Designing a minibinder for the STAS domain of Rv1739c

How can a small protein grip a surface that mixes exposed backbone, nonpolar patches and charges of both signs? It must replace the water around the polar groups with suitable partners while fitting its side chains to the rest. That is the problem posed by the STAS domain of Rv1739c, a probable sulfate transporter from Mycobacterium tuberculosis.

Target sequence: DYPQAKRVPGLVVYRYDAPLCFANAEDFRRRALTVVDQDPGQVEWFVLNAESNVEVDLTALDALDQLRTELLRRGIVFAMARVKQDLRESLRAASLLDKIGEDHIFMTLPTAVQAF

Starting minibinder, 89 residues: SRKDLIAALREAEAELKELAPAISDEAYFTVVIRIPSEYYENDYTLVFVTANASGKVYVEIYDVDGNDGSFDDKTYEFKSFEEFGAFLN

Here is the predicted structure of the unmutated complex.
């Protein structure tokens, strides 16, 4: 036998199952970086699965930008998947959509993995 | 093969359990597994194994047509790592 099912290396997928707001924005960012720090390999892409993050306040948008900036400093691509329309508009209004890049915003998880 | 998939899921289980004390009930981490098709060179299956600190586990399986990107998907939910481990037996 030879293995055909393989963990995809270099890819971290993260979901925060709560509305993002001032009360949890720092926890969101800290936990995301912990997941990256504890990955056994060299992380290349961090994908936020944003299906649960429809409404965000300004503090949450700042935390997203800080996470993106820190990941970029480490040479890690920040991408998002399953971004609902309300969140997309919040990102655009905060000028964060341009910083992430529309080529790193995906409709589904499989398309994000394919792009990776 | 099924044996290879179970082995990969066991490794995912171990990785998720090791991370669990460092994350929370809201923060979920996902291990991504890719399985190429034995029959069609561009087709593949993706398995997303996602868990939180309490051991709530989702297994999402996507059978992807590599030519046009369409897919079928199925999701399994488990209330604990114990329940997930039993499923893998």
């Amino acid at each position: 036998d030879y293995p055909q099912a393989k963990r995809v290396p270099g890819l971290v997928v993260y979901r925060y199952d709560a509305p993002l707001c001032f009360a949890n924005a720092e926890d969101f960012r800290r936990r995301a970086l912990t997941v990256v720090d504890q990955d056994p390999g060299q992380v290349e892409w961090f994908v936020l699965n944003a299906e649960s993050n429809v409404e965000v306040d300004l503090t949450a948008l700042d935390a997203l930008d800080q996470l993106r900036t820190e990941l970029l400093r480490r040479g890690i691509v920040f991408a998002m998947a399953r971004v609902k329309q309300d969140l997309r508009e919040s990102l655009r209004a905060a000028s964060l959509l341009d910083k992430i890049g529309e080529d790193h915003i995906f409709m589904t998880l499989p398309t994000a993995v394919q792009a990776f | 093969s099924r044996k290879d998939l179970i082995a990969a899921l066991r490794e995912a289980e171990a990785e998720l359990k090791e991370l669990a004390p460092a994350i929370s009930d809201e923060a979920y981490f996902t291990v991504v597994i890719r399985i190429p098709s034995e029959y069609y060179e561009n087709d593949y299956t993706l398995v997303f194994v996602t868990a939180n600190a309490s051991g709530k586990v989702y297994v999402e399986i996507y059978d992807v047509d590599g030519n046009d990107g369409s897919f079928d998907d199925k999701t399994y939910e488990f209330k604990s790592f114990e329940e997930f481990g039993a499923f893998l037996n």

All structures and changes in binding here come from prediction, not measurement. The binder's first strand pairs with the target's backbone, flanked by its first helix and the rest of its sheet. Each variant is compared with the reference, the best design so far. Mutations are always in the binder, and target residues are identified as such.

1. What happens with arginine in place of Leu19, tyrosine in place of Ile33 and arginine in place of Tyr58? Result: The variant is predicted to bind better and becomes the reference. On the first helix, Arg19 exchanges leucine's packing against target Val35 for a hydrogen bond to its backbone. On the first strand, Tyr33 extends contact from target Ala5 to Lys6 and Arg7. On the third, Arg58 gives up packing against target Arg15 and forms a salt bridge with target Glu51. These gains may outweigh placing both new arginines near positive target residues, though no mutation is tested alone.

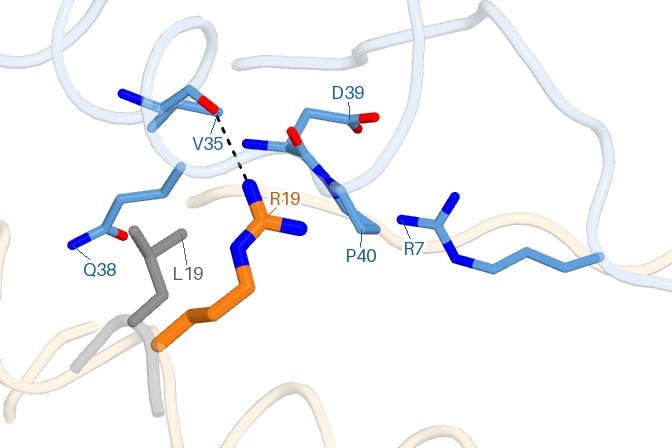
Arginine in place of Leu19 near target Arg7, Val35 and Gln38, with the old side chain gray, the new one orange and target residues blue. In every panel, a dashed line is a polar contact in that particular model; the text follows the consensus of the predictions, so the two can differ.

2. How does the design fare with phenylalanine in place of both Glu26 and Tyr62? Result: Predicted binding is about the same, so the reference stays. In the loop before the first strand, Phe26 keeps the backbone hydrogen bond to target Asp17, touches target Ala18 and removes a negative charge near target Asp27. On the third strand, Phe62 loses a hydrogen bond to target Arg82 but reaches target Leu109. The effects may be small or may cancel.

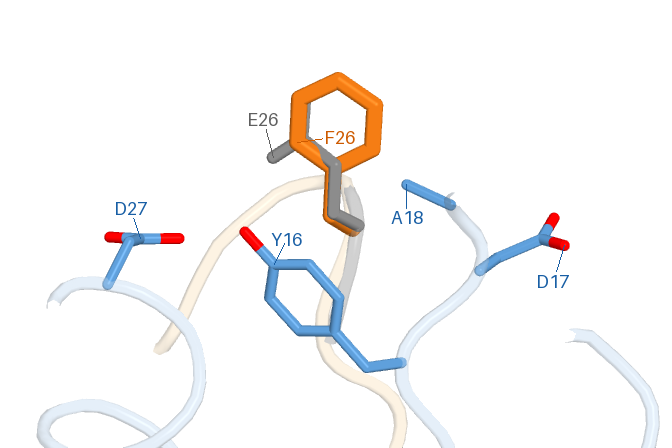
Phenylalanine in place of Glu26, beside target Tyr16, Asp17, Ala18 and Asp27.

3. What follows from leucine in place of Tyr44, tyrosine in place of Leu46 and glutamine in place of Arg58? Result: This is expected to be a weaker binder and is set aside. On the second strand, Leu44 loses tyrosine's glancing contact with target Gln114, which Tyr46 now reaches while still covering target Pro110 and Val113. Gln58 trades the salt bridge with target Glu51 for a hydrogen bond to target Arg15. The lost charge pair is one plausible cost, and extra bulk at position 46 is another.

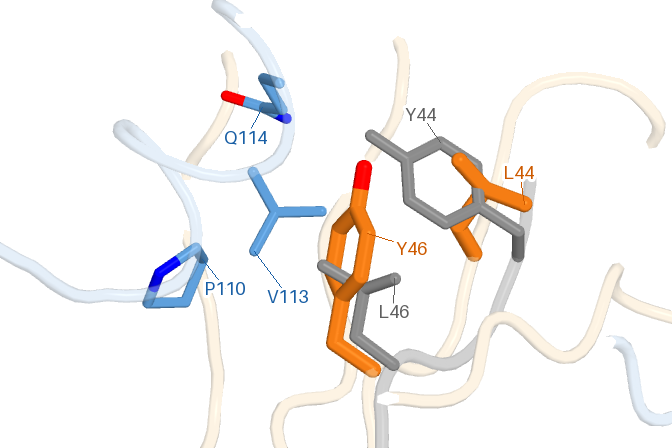
Tyrosine in place of Leu46 and leucine in place of Tyr44, with target Pro110, Val113 and Gln114.

4. What about glutamate in place of Asp4, threonine in place of Ala22 and tyrosine in place of Arg58? Result: The variant is predicted to bind worse, and the reference holds. In the first helix, position 4 shifts from target Pro3 to Gln4, and Thr22 gains a hydrogen bond to target Gln38. Tyr58 lies against target Arg15 but cannot form the salt bridge with target Glu51. Both variants that remove Arg58 fare worse, which suggests, without isolating it, that this bridge matters.

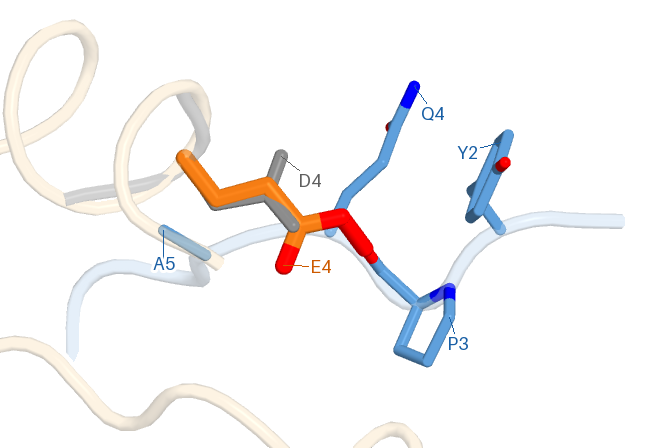
Glutamate in place of Asp4, near target Tyr2, Pro3, Gln4 and Ala5.

5. What is the effect of leucine in place of Val32 and glutamine in place of Phe71? Result: Predicted binding is probably worse, and neither mutation is kept. Leu32 preserves backbone pairing with target Val8 and also reaches target Val113. On the fourth strand, Phe71 covers target Thr108 and Pro110, whereas glutamine touches only the proline. If there is a cost, it may come from replacing a broad ring with a flexible polar chain.

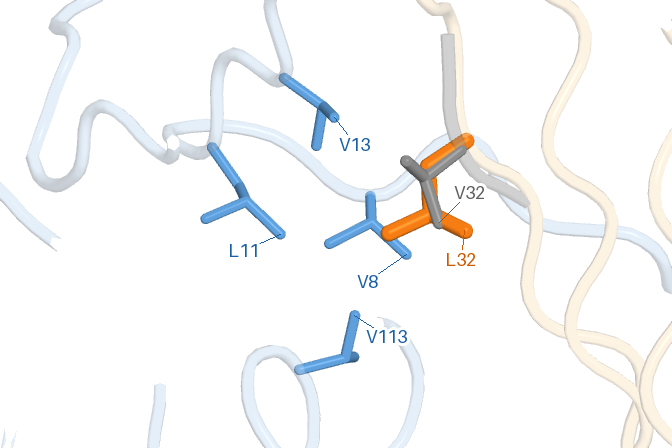
Leucine in place of Val32, among target Val8, Leu11, Val13 and Val113.

6. How does the complex respond to valine in place of Phe29 and alanine in place of Val31? Result: The pair is predicted to stabilize the complex slightly and is carried forward. Both side chains are on the first strand. Val29 retains contact with target Val35, while Ala31 settles against target Arg7, which valine only grazes. Binder Arg19 gains hydrogen bonding to target Gln38, and binder Ile23 now touches that residue too. Smaller side chains may let the neighboring helix and loop sit closer.

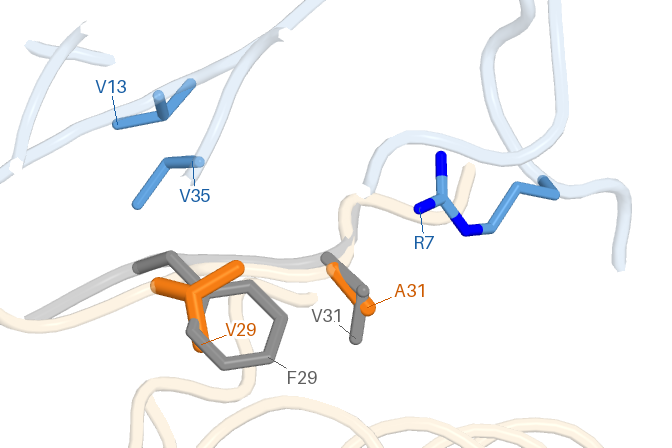
Valine in place of Phe29 and alanine in place of Val31, with target Arg7, Val13 and Val35.

7. What comes of leucine in place of Ile23, phenylalanine in place of Tyr62 and glutamate in place of Asp73? Result: Expected to be a slightly stronger binder, this variant becomes the reference. Loop residue Leu23 keeps contact with target Val35 and exchanges target Arg31 and Gln38 for Thr34, while the backbone hydrogen bond to target Arg31 passes to binder Ala22. Phe62 again gives up bonding to target Arg82 and meets target Leu109. On the fourth strand, where aspartate has no lasting contact, the longer Glu73 forms a salt bridge with that same arginine, perhaps compensating for the lost hydroxyl.

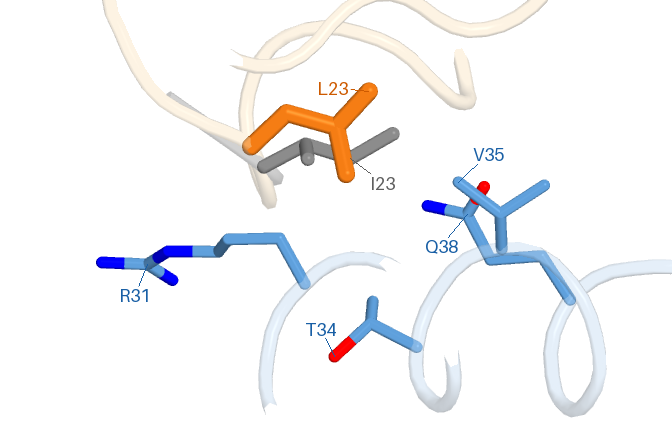
Leucine in place of Ile23, beside target Arg31, Thr34, Val35 and Gln38.

8. What happens with leucine in place of Ala27, isoleucine in place of Phe48 and glutamate in place of Thr50? Result: The variant is predicted to bind far worse and is dropped. Ala27 nestles among target Tyr14, Tyr16 and Arg31, whereas leucine loses target Tyr16 and reaches target Val35. On the second strand, Ile48 keeps target Leu109 but loses Val113. Glu50 gains a salt bridge with target Arg15, which threonine scarcely meets. Poorer fit at position 27, 48 or both may outweigh that attraction.

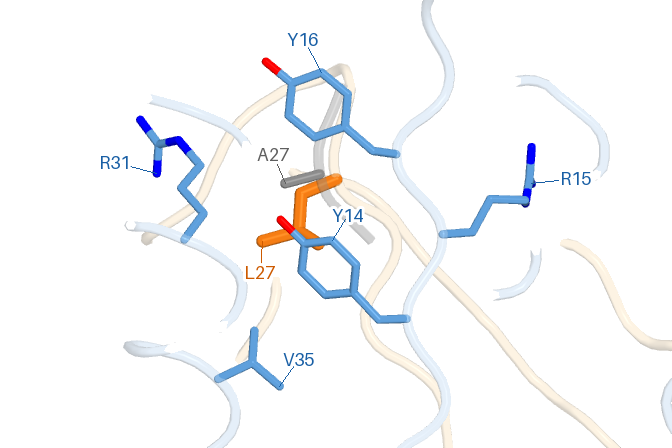
Leucine in place of Ala27, among target Tyr14, Tyr16, Arg31 and Val35.

9. Does anything change with lysine in place of both Arg19 and Glu26, and leucine in place of Tyr33? Result: Binding is expected to be similar, and the reference remains. Lys19 stays against target Gln38 but loses arginine's side-chain hydrogen bonds. Lys26 keeps backbone pairing with target Asp17 and removes the like charge near target Asp27. Leu33 touches target Arg7 but no longer Lys6. Relieved repulsion may balance the lost contacts.

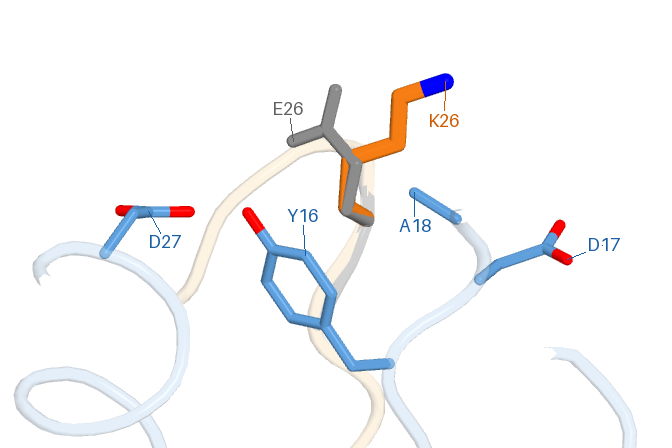
Lysine in place of Glu26, near target Tyr16, Asp17, Ala18 and Asp27.

10. What about valine in place of Ala31 and aspartate in place of Tyr33? Result: The complex is predicted to be about as stable, and neither mutation is adopted. Val31 touches target Arg7, as alanine does. Asp33 loses the ring's contact with target Lys6 but gains a salt bridge to target Arg7 and a hydrogen bond to its backbone. Polar interactions seem able to substitute for aromatic packing here.

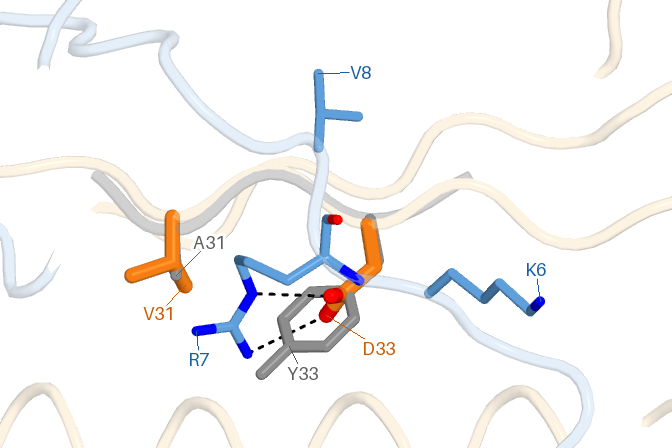
Aspartate in place of Tyr33 and valine in place of Ala31, along target Lys6, Arg7 and Val8.

11. What follows from isoleucine in place of Thr30, tryptophan in place of Tyr33 and isoleucine in place of Leu46? Result: These mutations are predicted to destabilize the complex greatly and are discarded. Ile30 retains backbone pairing with target Val13 and touches target Tyr14, but lacks the hydroxyl that also bonds to that valine's backbone. Trp33 adds contact with target Ala5, and Ile46 keeps leucine's partners. Nearby, binder Ala31 and Val32 lose contact with target Arg7 and Val13, respectively. Added bulk may unsettle the strand, but the contacts do not explain so large a loss.

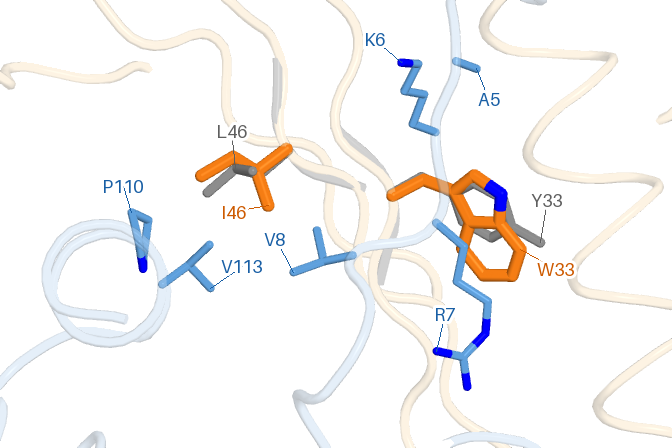
Tryptophan in place of Tyr33 and isoleucine in place of Leu46, with target Ala5, Lys6, Arg7, Pro110 and Val113.

12. How does the design fare with aspartate in place of both Glu26 and Glu60, and leucine in place of Tyr33? Result: Predicted binding hardly changes, so the reference stands. Asp26 keeps the backbone bond to target Asp17, while Leu33 only brushes tyrosine's former partners. On the third strand, the shorter Asp60 loses both a salt bridge with target Arg82 and proximity to negative target Glu51, effects that may cancel. Binder Thr30 also loses its backbone pairing with target Val13, without evident net cost.

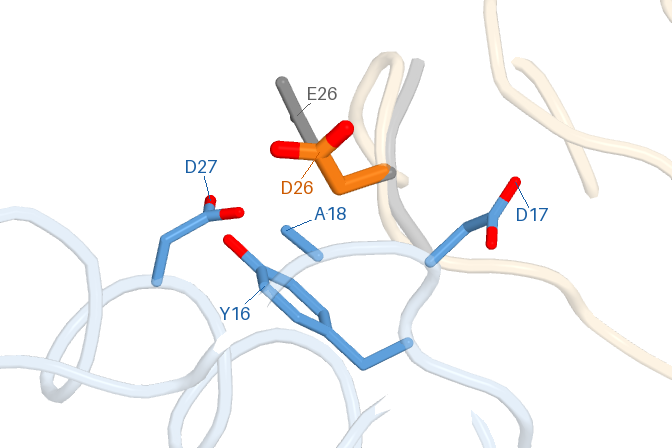
Aspartate in place of Glu26, beside target Tyr16, Asp17, Ala18 and Asp27.

13. What is the effect of valine in place of Asp4, leucine in place of Ala22 and aspartate in place of Ser37? Result: This is expected to be a comparable binder and is not adopted. Val4 loses a hydrogen bond to the backbone of target Gln4 but adds packing against target Ala5. Position 22 still bonds to target Arg31 through its backbone, and loop position 37 makes no persistent contact either way. These side chains appear peripheral.

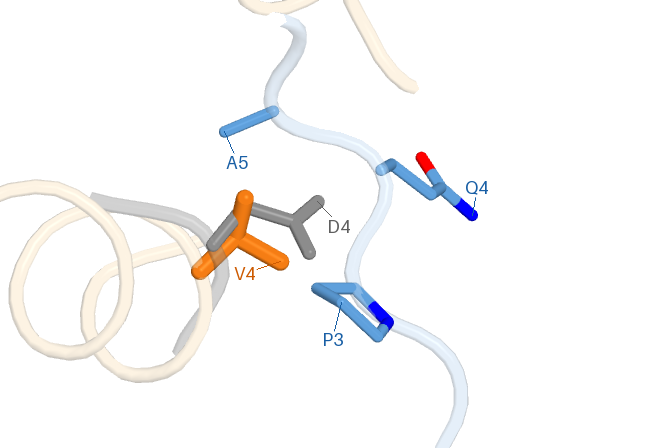
Valine in place of Asp4, near target Pro3, Gln4 and Ala5.

14. What comes of aspartate in place of Glu26, leucine in place of Tyr33 and glutamate in place of Arg34? Result: The variant is predicted to bind worse, leaving the reference unchanged. Asp26 remains near negative target Asp27, Leu33 loses contact with target Lys6, and Glu34 preserves backbone pairing with that lysine. Because the first two mutations also appear in the neutral variant 12, suspicion falls on the charge reversal at position 34, although its contacts reveal no cause.

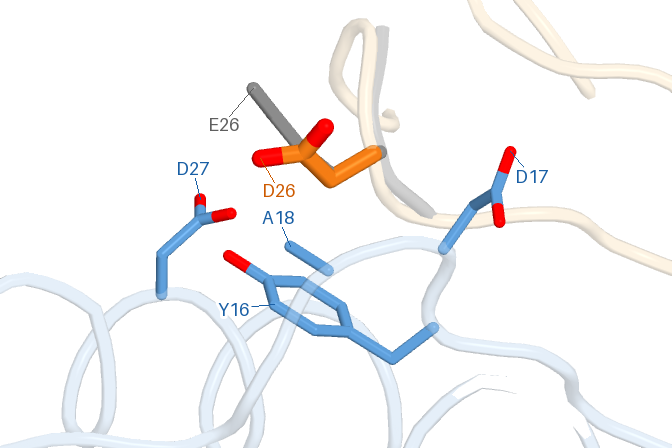
Aspartate in place of Glu26, with target Tyr16, Asp17, Ala18 and Asp27.

15. What happens with isoleucine in place of Arg19, tyrosine in place of Ala22 and phenylalanine in place of Glu26? Result: A slightly weaker binder is expected, and the reference stays. Ile19 touches target Gln38 but loses arginine's hydrogen bonds to it and to target Val35. Tyr22 spreads over target Thr34 and Gln38, while binder Leu23 loses target Thr34 and Val35. Phe26 adds target Ala18, as in the neutral variant 2, so the rearrangement around the helix end seems the likelier cost.

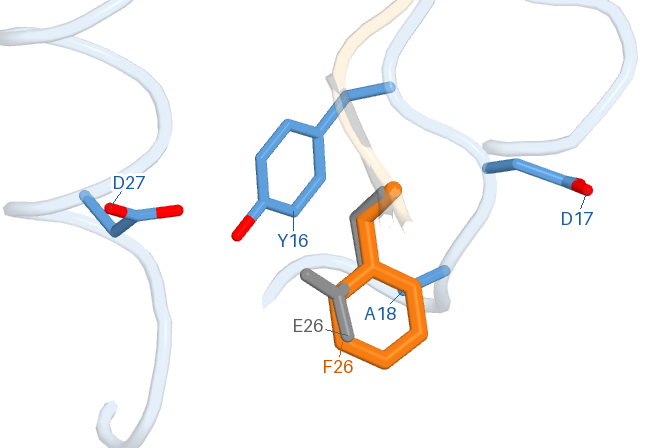
Phenylalanine in place of Glu26, near target Tyr16, Asp17, Ala18 and Asp27.

16. How does the complex respond to glutamine in place of Tyr33, valine in place of Ile35 and aspartate in place of Phe62? Result: Its predicted stability is about the same, and the reference is retained. Gln33 keeps target Arg7 but loses Lys6, Val35 still meets target Ala5, and Asp62 keeps target Pro110 but loses Leu109. Binder Phe48 now reaches that proline too. Neither replaced ring appears essential.

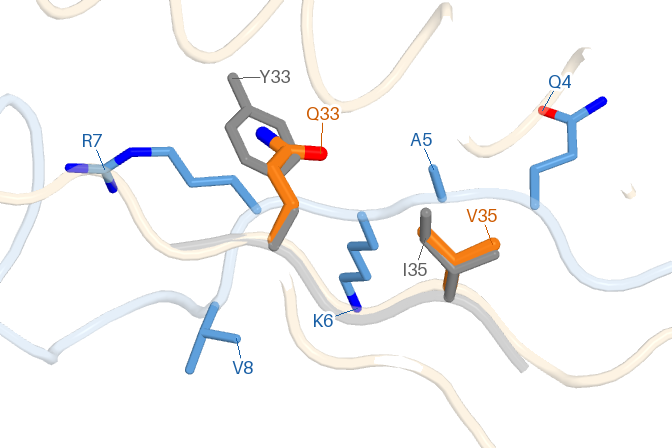
Glutamine in place of Tyr33 and valine in place of Ile35, along target Ala5, Lys6 and Arg7.

17. What about glutamine in place of Glu26, tryptophan in place of Tyr28 and isoleucine in place of Pro36? Result: The mutations are predicted to destabilize the complex and are not kept. Gln26 adds a hydrogen bond to target Tyr16, Trp28 adds one to target Asp17, and Ile36 touches target Gln4 as proline does. Elsewhere, binder Asp4 and Arg19 lose hydrogen bonds to the target's backbone, though Arg19 gains a salt bridge with target Asp39. These mixed changes leave the outcome unexplained.

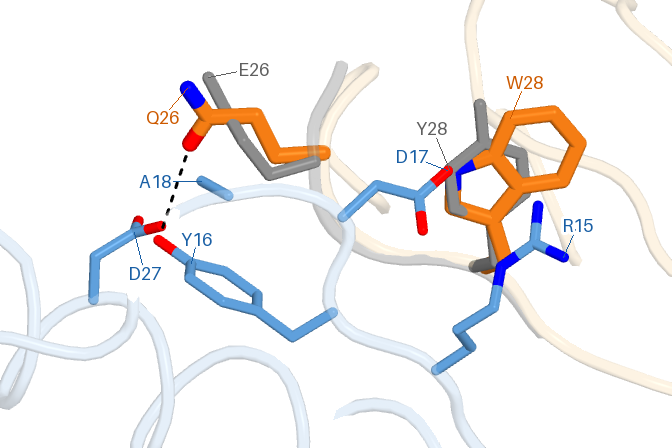
Glutamine in place of Glu26 and tryptophan in place of Tyr28, with target Arg15, Tyr16 and Asp17.

The best design overall is variant 7, which also carries the mutations of variants 1 and 6. It is predicted to bind far better than the start, and its interface is modelled with confidence.

Final sequence: SRKDLIAALREAEAELKERAPALSDEAYVTAVYRIPSEYYENDYTLVFVTANASGKVRVEIFDVDGNDGSFDEKTYEFKSFEEFGAFLN

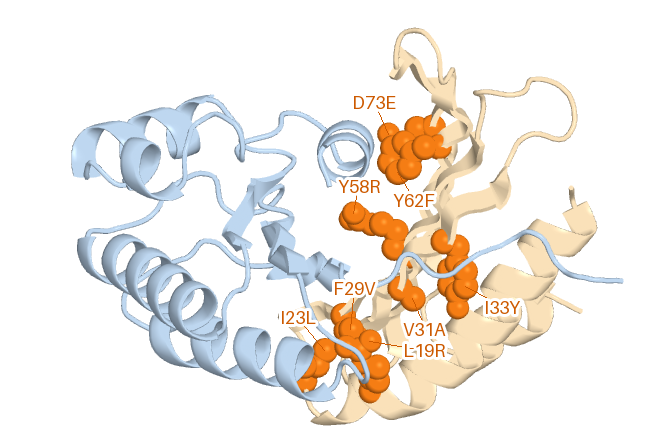
The whole final complex, with the target pale blue, the binder pale orange and side chains that differ from the start as orange spheres.

What does this target want from a binder? The predictions favor an extended segment, binder positions 26 to 34, paired with the target's backbone between Lys6 and Asp17. They favor compact side chains in its middle: Ala27, Val29, the hydrogen-bonding Thr30, and alanine or valine at 31. Nonpolar Leu46, Phe48 and Phe71 cover the target patch from Thr108 to Val113, while Leu23 and a long, positive side chain at 19 meet the target helix around Val35. Among the charges, the favored arrangement pairs binder Arg58 with target Glu51 and binder Glu73 with target Arg82.

Binder positions 26, 33 and 62 accept varied chemistry. The predictions disfavor combinations that enlarge position 27 or 30, reshape Leu46 or Phe48, remove Arg58 or reverse the charge of Arg34, even when new contacts appear. Since every variant combines mutations, each preference for a single position remains an inference.